Editing an antibody against a winged helix-turn-helix protein

The target, a winged helix-turn-helix domain-containing protein from Neisseriaceae: MKFPPFTDNSQSGEILSILTAGGTLTHREAMQLGIMCFTARITEIRAAGYNVICHMETSKNKHGKPIKYGRYSLIKGGSHE

The starting antibody Fv: VH: QVQLQQPGAELVKPGASVKMSCKASGYTFTHANDTWVKQRPGQGLEWIGDINPGINEINYNEKFKSKATLTVDTSSSTAYMQLRSLTSEDSAVYYCARQVFDIKELKEPSNYWGQGTSVTVSS VL: DIVLTQSPVSLAVSLGQRATISCRASESGSRFVVRLMYWYQQKPGQAPKLLIYRAKKVASGIPARFSGSGSRTDFTLTIHPVEADDVATYYCQQKNFFVDTFGGGTKLEIK

Computed backbone of the complex, before any changes:
């Protein structure tokens, strides 16, 4: 088990706390939290050994047209040493 | 508003199985994990496991791994827990709970609980 | 496995005074990114209600007289001033990368 390079109050720490608690996040939701470089934060979390997966969802935009986007979840106990 | 609806009571015989439901409304079912908790009369809370309905990922407390099976039906927004080989020690209230994304508060999930299902195993 | 030990098992506190409830983890969460320590209030016949999340943050709709503190293995829920509506059992919970664990509970009474 690796210790991460970031604190609980960092953006990566905040994301990880939400995911560990059983929540999920999209890029859009992360932007609403003020996390503008979500992809970079996910890369950091994965580099620390956490198994964060992206599952594609479909929704409708404001014009009713189908769109696809990723929703991120943590798989617990799956980390690599 | 988020609601988790559970049946109020189940009376079952020793050795049988019971499957209880947790019907979710007021948010998108696949956006948060469903968590199950046991509470025997006059005793504390005990985590059974959780399930991510979006990816069907399940985590069990080792104590309950041979006792409980968690499933979901996304078309009905319902989580299920089946308990098997019931004994008097399984008589308890069983809660489902969910942490739901809350855009108002730093996105820490709001924590919602069902009213609990009281399981009585009669000998 | 992590064991959460709450103390005291029960306490009685006069209206307007301070109640202090401790939760101690059997091992440090400092080896993990996130220490998700939660505090819940449960009244008889009701489901638990979230008071504190991430050790120190007060949940939406919870009065400011509830506060959480602590780090590593030692965590505290403080209620000040205590009001009659606070009669309940209080549980700590730790979520981590592997397991989810509750403390044994602390009953709070007024007197």
């Amino acid at each position: 088990m690796k210790f991460p390079p970031f604190t609980d109050n960092s953006q990566s720490g905040e994301i990880l706390s939400i995911l560990t608690a059983g929540g999920t996040l999209t890029h859009r939701e992360a932007m609403q939290l003020g996390i503008m470089c979500f992809t970079a934060r996910i890369t950091e979390i994965r580099a620390a050994g956490y198994n964060v997966i992206c599952h594609m969802e479909t929704s409708k935009n404001k014009h009713g047209k189908p769109i696809k986007y990723g929703r991120y979840s943590l798989i617990k106990g799956g980390s690599h040493e | 508003q988020v609601q988790l609806q559970q049946p109020g009571a189940e009376l079952v015989k020793p050795g049988a199985s019971v499957k209880m439901s947790c019907k979710a409304s007021g948010y998108t079912f696949t956006h948060a994990n469903d968590t199950w908790v046991k509470q025997r009369p006059g005793q504390g809370l005990e985590w059974i496991g959780d399930i991510n309905p979006g990816i069907n990922e399940i985590n069990y407390n080792e104590k309950f791994k041979s006792k409980a099976t968690l499933t979901v039906d996304t078309s009905s927004s319902t989580a299920y827990m089946q308990l098997r080989s019931l004994t008097s020690e399984d008589s308890a209230v069983y809660y489902c709970a969910r942490q739901v994304f809350d855009i108002k508060e730093l996105k820490e999930p709001s924590n919602y609980w069902g009213q609990g299902t009281s399981v009585t195993v009669s000998s | 496995d992590i064991v959460l030990t709450q103390s005291p098992v029960s306490l009685a506190v006069s209206l307007g005074q301070r109640a202090t409830i401790s939760c101690r983890a059997s091992e440090s969460g400092s080896r993990f990114v996130v220490r998700l320590m939660y505090w819940y209030q449960q009244k008889p016949g009701q489901a638990p209600k979230l008071l504190i999340y991430r050790a120190k943050k007060v949940a939406s709709g919870i009065p400011a007289r509830f506060s959480g503190s602590g780090s590593r293995t030692d965590f505290t829920l403080t209620i000040h001033p205590v009001e009659a509506d606070d009669v309940a059992t209080y549980y700590c919970q730790q979520k981590n990368f592997f397991v989810d664990t509750f403390g044994g509970g602390t009953k709070l009474e007024i007197k």

The heavy chain meets the target's loop at G22 and T24 and strand residues including H55, R71 and S73. The light chain covers the target's helix around S17 and a patch including Y50, L74 and G77. Numbering is sequential along each chain, and antibody residues are marked heavy or light. All structures and outcomes here are model predictions, not measurements.

The first variant changes heavy E to L at position 57 and light F to G at position 98. The glutamate rests against target I75, the phenylalanine against target M1 and G77. Computed binding goes down. Neither replacement keeps a steady contact, and backbone hydrogen bonds to target G22 and T24 disappear. Either edit could be responsible, and both are dropped.

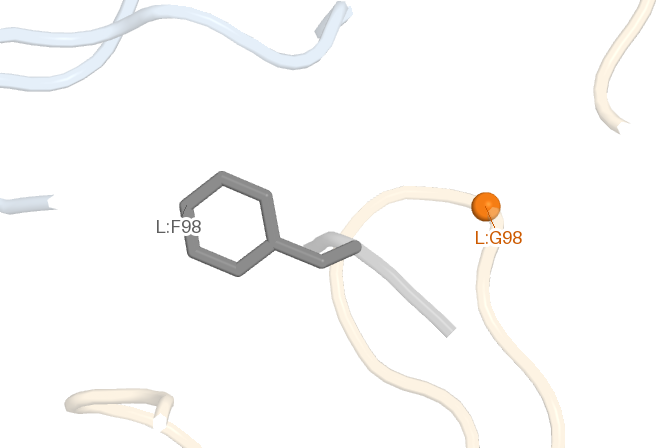
Light F to G at position 98, with the old binder overlaid on the new pose, old side chain gray, new residue orange, and no target residue (otherwise blue) near enough to draw. Throughout, dashed lines are the polar contacts of just the one model drawn; only those that persist from model to model count as bonds in the text.

Next is heavy N to L at position 33, where the asparagine lies against target G22, their backbones hydrogen bonded. This variant is far less likely to bind, by the model. It cannot be placed reliably, so any explanation is tentative: a branched, nonpolar side chain may not fit so close to the loop.

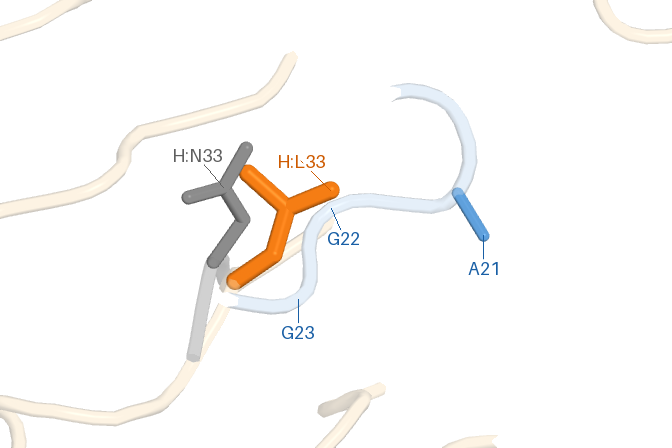
Heavy N to L at position 33, overlaid on the earlier pose beside target A21, G22 and G23.

Heavy N to G at position 59 comes with heavy I to T at position 103. The asparagine contacts target K76, while the isoleucine grazes target Q32. Computed binding drops sharply, leaving no dependable pose. Added flexibility or lost hydrophobic surface might be the cause.

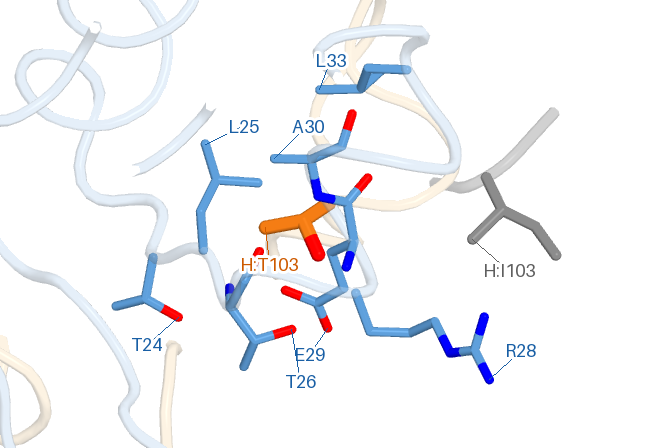
Heavy I to T at position 103, overlaid on the earlier pose near target L25, E29 and L33.

The light chain now takes R to L at position 31 and L to M at position 36. The arginine brushes target M1, K2 and F3, and the original leucine sits against target S17, T20 and A21. Computed binding is about the same, so neither edit stays. Light L31 settles against target F3 while light M36 loses target A21, perhaps an even trade.

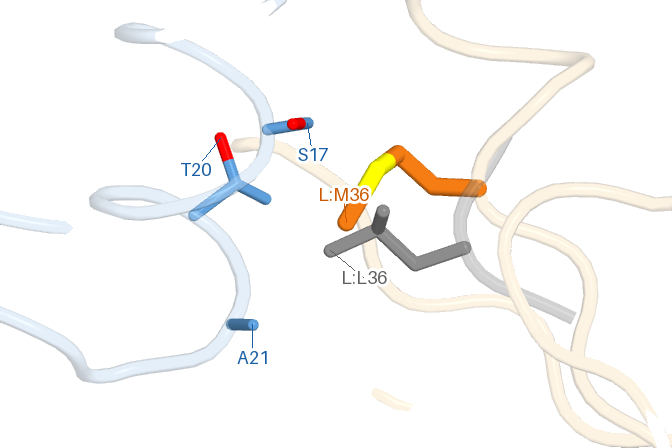
Light L to M at position 36, with target S17, T20 and A21.

Light R to Y at position 54 replaces an arginine that touches target S17 and hydrogen bonds to the backbone of target D8. The modelled interface deteriorates badly, and no trustworthy pose emerges. A rigid, neutral ring probably cannot reproduce arginine's reach and charge near the target's acidic D8 and E14.

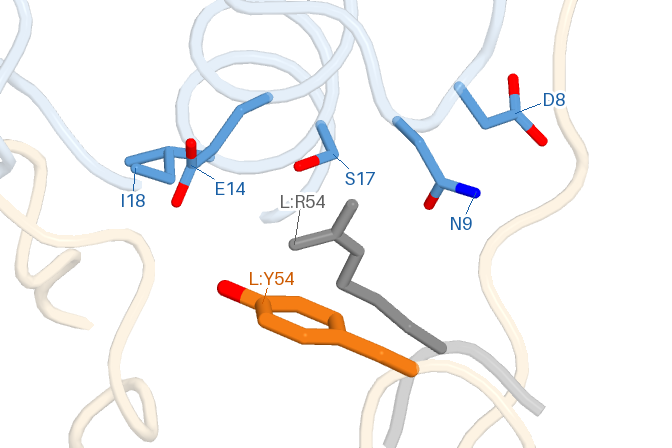
Light R to Y at position 54, overlaid on the earlier pose near target D8, E14 and S17.

Another variant pairs heavy E to Y at position 57, which touches target I75, with light L to R at position 36, which touches target S17, T20 and A21. Computed binding falls. The tyrosine adds target H80, and the arginine forms a salt bridge with target D8 but leaves T20 and A21. Lost helix packing may outweigh the gains, though neither edit is tested alone.

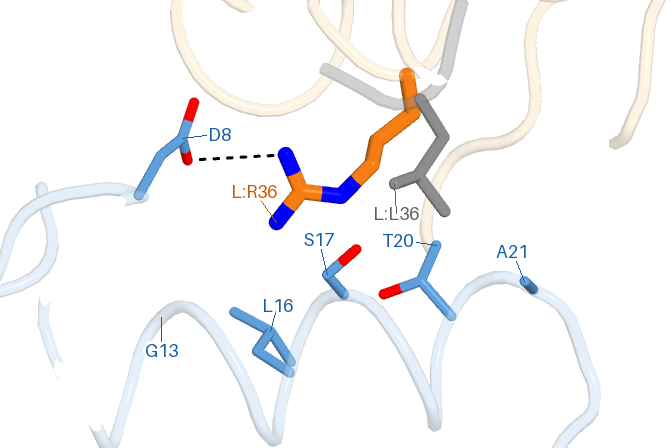
Light L to R at position 36, with target D8, S17, T20 and A21.

Still on the starting design comes light F to Y at position 97. The phenylalanine nestles among target M1, Y50, L74, K76 and G77, with a backbone hydrogen bond to G77. Computed binding goes up, making this the best design so far. The tyrosine keeps most of that packing, trades target M1 for F3, and hydrogen bonds to the backbone of target N51 and I75. Its hydroxyl likely satisfies polar groups that phenylalanine cannot. Light D100 also gains a salt bridge with target K76.

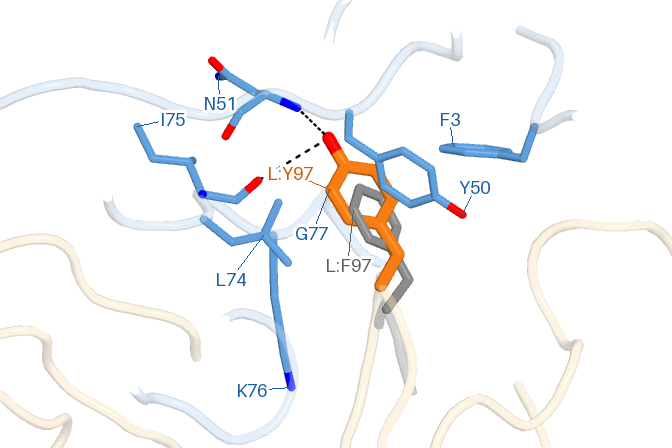
Light F to Y at position 97, with target F3, Y50, N51, L74 and I75.

Light Y to R at position 97 then replaces that ring and its bonds to target N51 and I75. The modelled interface deteriorates greatly, so tyrosine stays. The pose shifts, the arginine meets target T20, G22 and L74, and heavy H31 and N33 lose hydrogen bonds. A flexible, charged side chain seems poorly suited to the ring's niche.

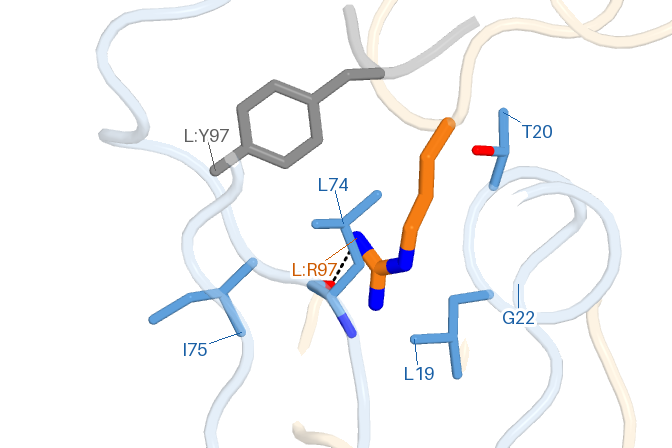
Light Y to R at position 97, with the old binder overlaid on the new pose near target T20, G22 and L74.

Heavy L to F at position 106 enlarges a residue lying against target Q32 and L33. Computed binding holds level, and leucine remains. The ring reaches the same partners, so its extra bulk apparently adds little.

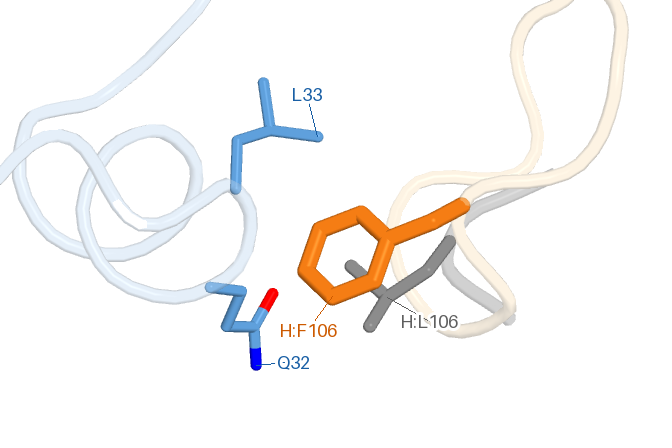
Heavy L to F at position 106, with target Q32 and L33.

Heavy A to P at position 32 accompanies light Y to L at position 97. The alanine skims target G22, and the tyrosine fills the niche by target Y50 and L74. By the model, the variant is much less likely to bind, and its placement is uncertain. Proline may distort the heavy loop, while leucine lacks both ring and hydroxyl.

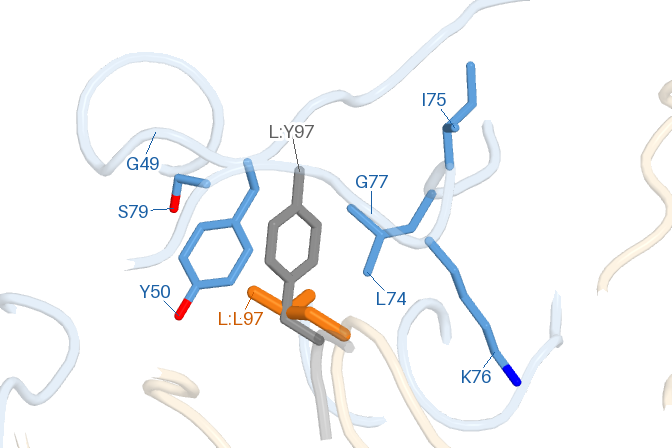
Light Y to L at position 97, with target Y50, L74 and G77.

The heavy chain next takes Q to L at position 99 and I to F at position 103. The glutamine grazes target A21, and the isoleucine now rests on target E29 and Q32. The modelled interface improves, and both edits join light Y97 in the best design so far. Heavy L99 still only grazes target A21, but heavy F103 contacts target I18, L25, E29 and L33. Covering that largely hydrophobic patch is a plausible reason, although neither edit is isolated.

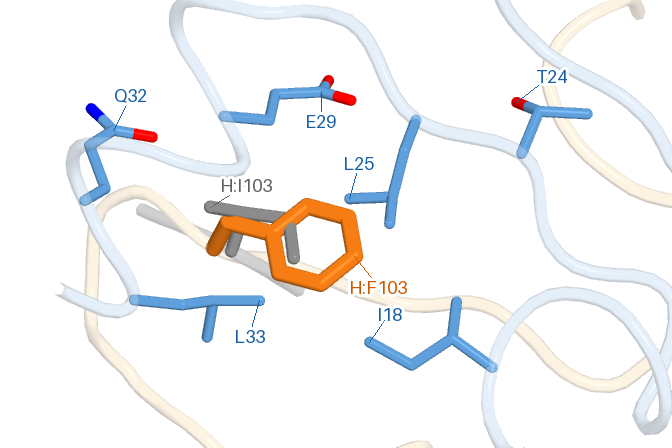
Heavy I to F at position 103, with target I18, L25, E29 and L33.

Heavy F to Y at position 101 adds a hydroxyl to a ring touching target I18, A21 and G23. Computed binding is essentially unchanged, and phenylalanine is kept. The tyrosine retains only target I18 and finds no hydrogen bond across the interface, so the lost contacts seem to matter little.

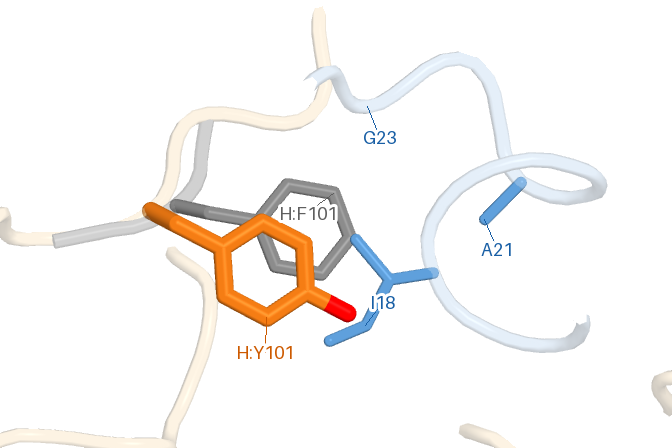
Heavy F to Y at position 101, with target I18, A21 and G23.

Heavy F to Y at position 101, beside target I18, returns with light Y to V at position 97, in the niche by target Y50. Computed binding declines. Valine still touches target Y50 and L74 but loses the hydrogen bonds to N51 and I75. Since the heavy edit alone is neutral, valine is the likelier cause.

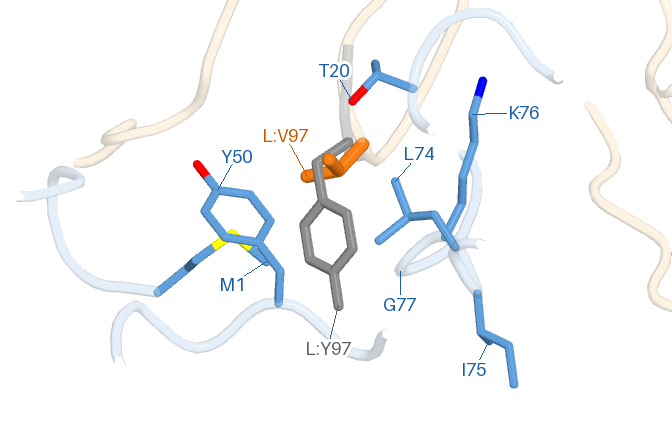
Light Y to V at position 97, with target Y50, L74 and G77.

Heavy V to H at position 100 alters a residue with no lasting target contact. The variant is about as likely to bind, by the model, and is set aside. Histidine finds no steady partner either, which probably explains the indifference.

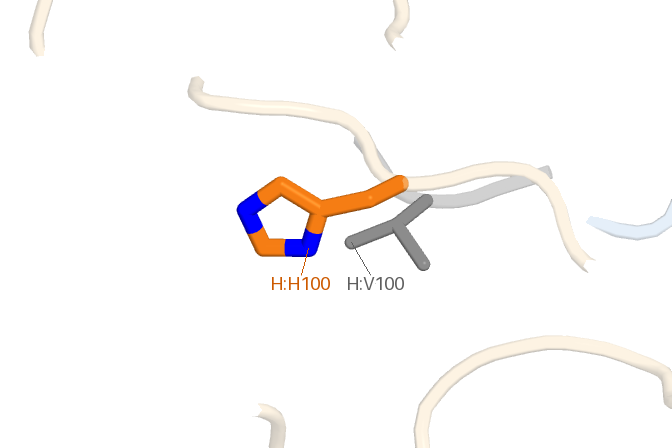
Heavy V to H at position 100, with no target residue near enough to draw.

Light Y to L at position 97 now comes alone, replacing the ring bonded to target N51 and I75. The modelled interface deteriorates. Leucine keeps only contact with target Y50 and the backbone bond to G77, suggesting that hydrophobicity is not enough. The steeper fall alongside heavy P32 hints at a cost from proline, though the parent designs differ.

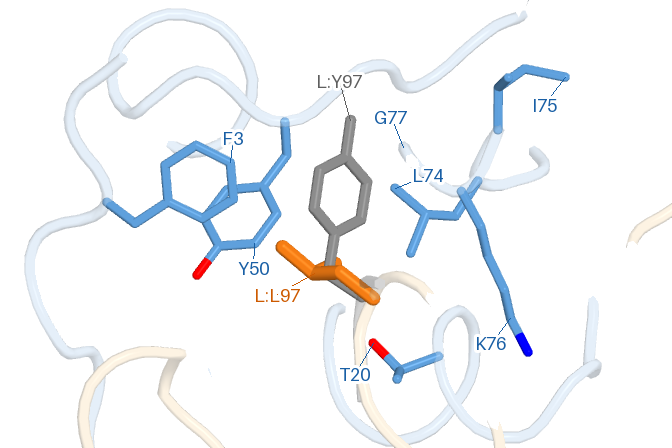
Light Y to L at position 97, with target F3, Y50, L74 and G77.

Heavy F to L at position 103 is combined with light Y to V at position 97, replacing the rings beside target L25 and Y50 respectively. Computed binding goes down. Leucine loses target I18 and L25, and valine again gives up the bonds to target N51 and I75. Both sites look underfilled, but each edit's share is unknown.

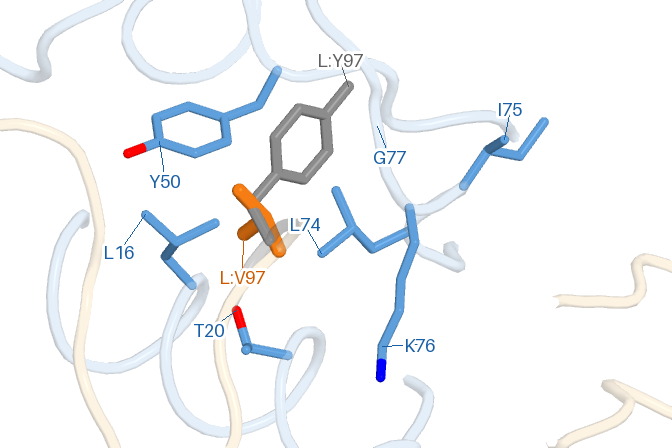
Light Y to V at position 97, with target T20, Y50, L74 and G77.

The best design overall carries light Y97, heavy L99 and heavy F103, and by the model is far more likely to bind than the start, with a moderately confident interface: VH: QVQLQQPGAELVKPGASVKMSCKASGYTFTHANDTWVKQRPGQGLEWIGDINPGINEINYNEKFKSKATLTVDTSSSTAYMQLRSLTSEDSAVYYCARLVFDFKELKEPSNYWGQGTSVTVSS VL: DIVLTQSPVSLAVSLGQRATISCRASESGSRFVVRLMYWYQQKPGQAPKLLIYRAKKVASGIPARFSGSGSRTDFTLTIHPVEADDVATYYCQQKNYFVDTFGGGTKLEIK

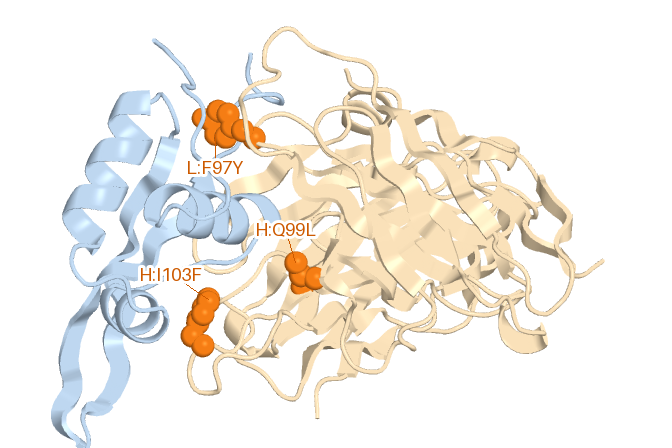
The final complex, with the target pale blue, the antibody pale orange and side chains that differ from the start as orange spheres.

Against this target, the predictions most clearly favor tyrosine at light 97, with a ring for target Y50 and L74 and a hydroxyl for the nearby backbone. They also favor phenylalanine at heavy 103 over target I18, L25 and L33, together with leucine at heavy 99. They support keeping a compact, polar asparagine at heavy 33 beside target G22, and arginine at light 54, which ends up forming a salt bridge with target E14.

Heavy 100, 101 and 106 tolerate the edits tried without predicted gain. The model disfavors aliphatic residues or arginine at light 97, leucine at heavy 33 and tyrosine at light 54. On the weaker evidence of paired edits, it also disfavors replacing heavy E57 or introducing glycine or proline into the contacting loops.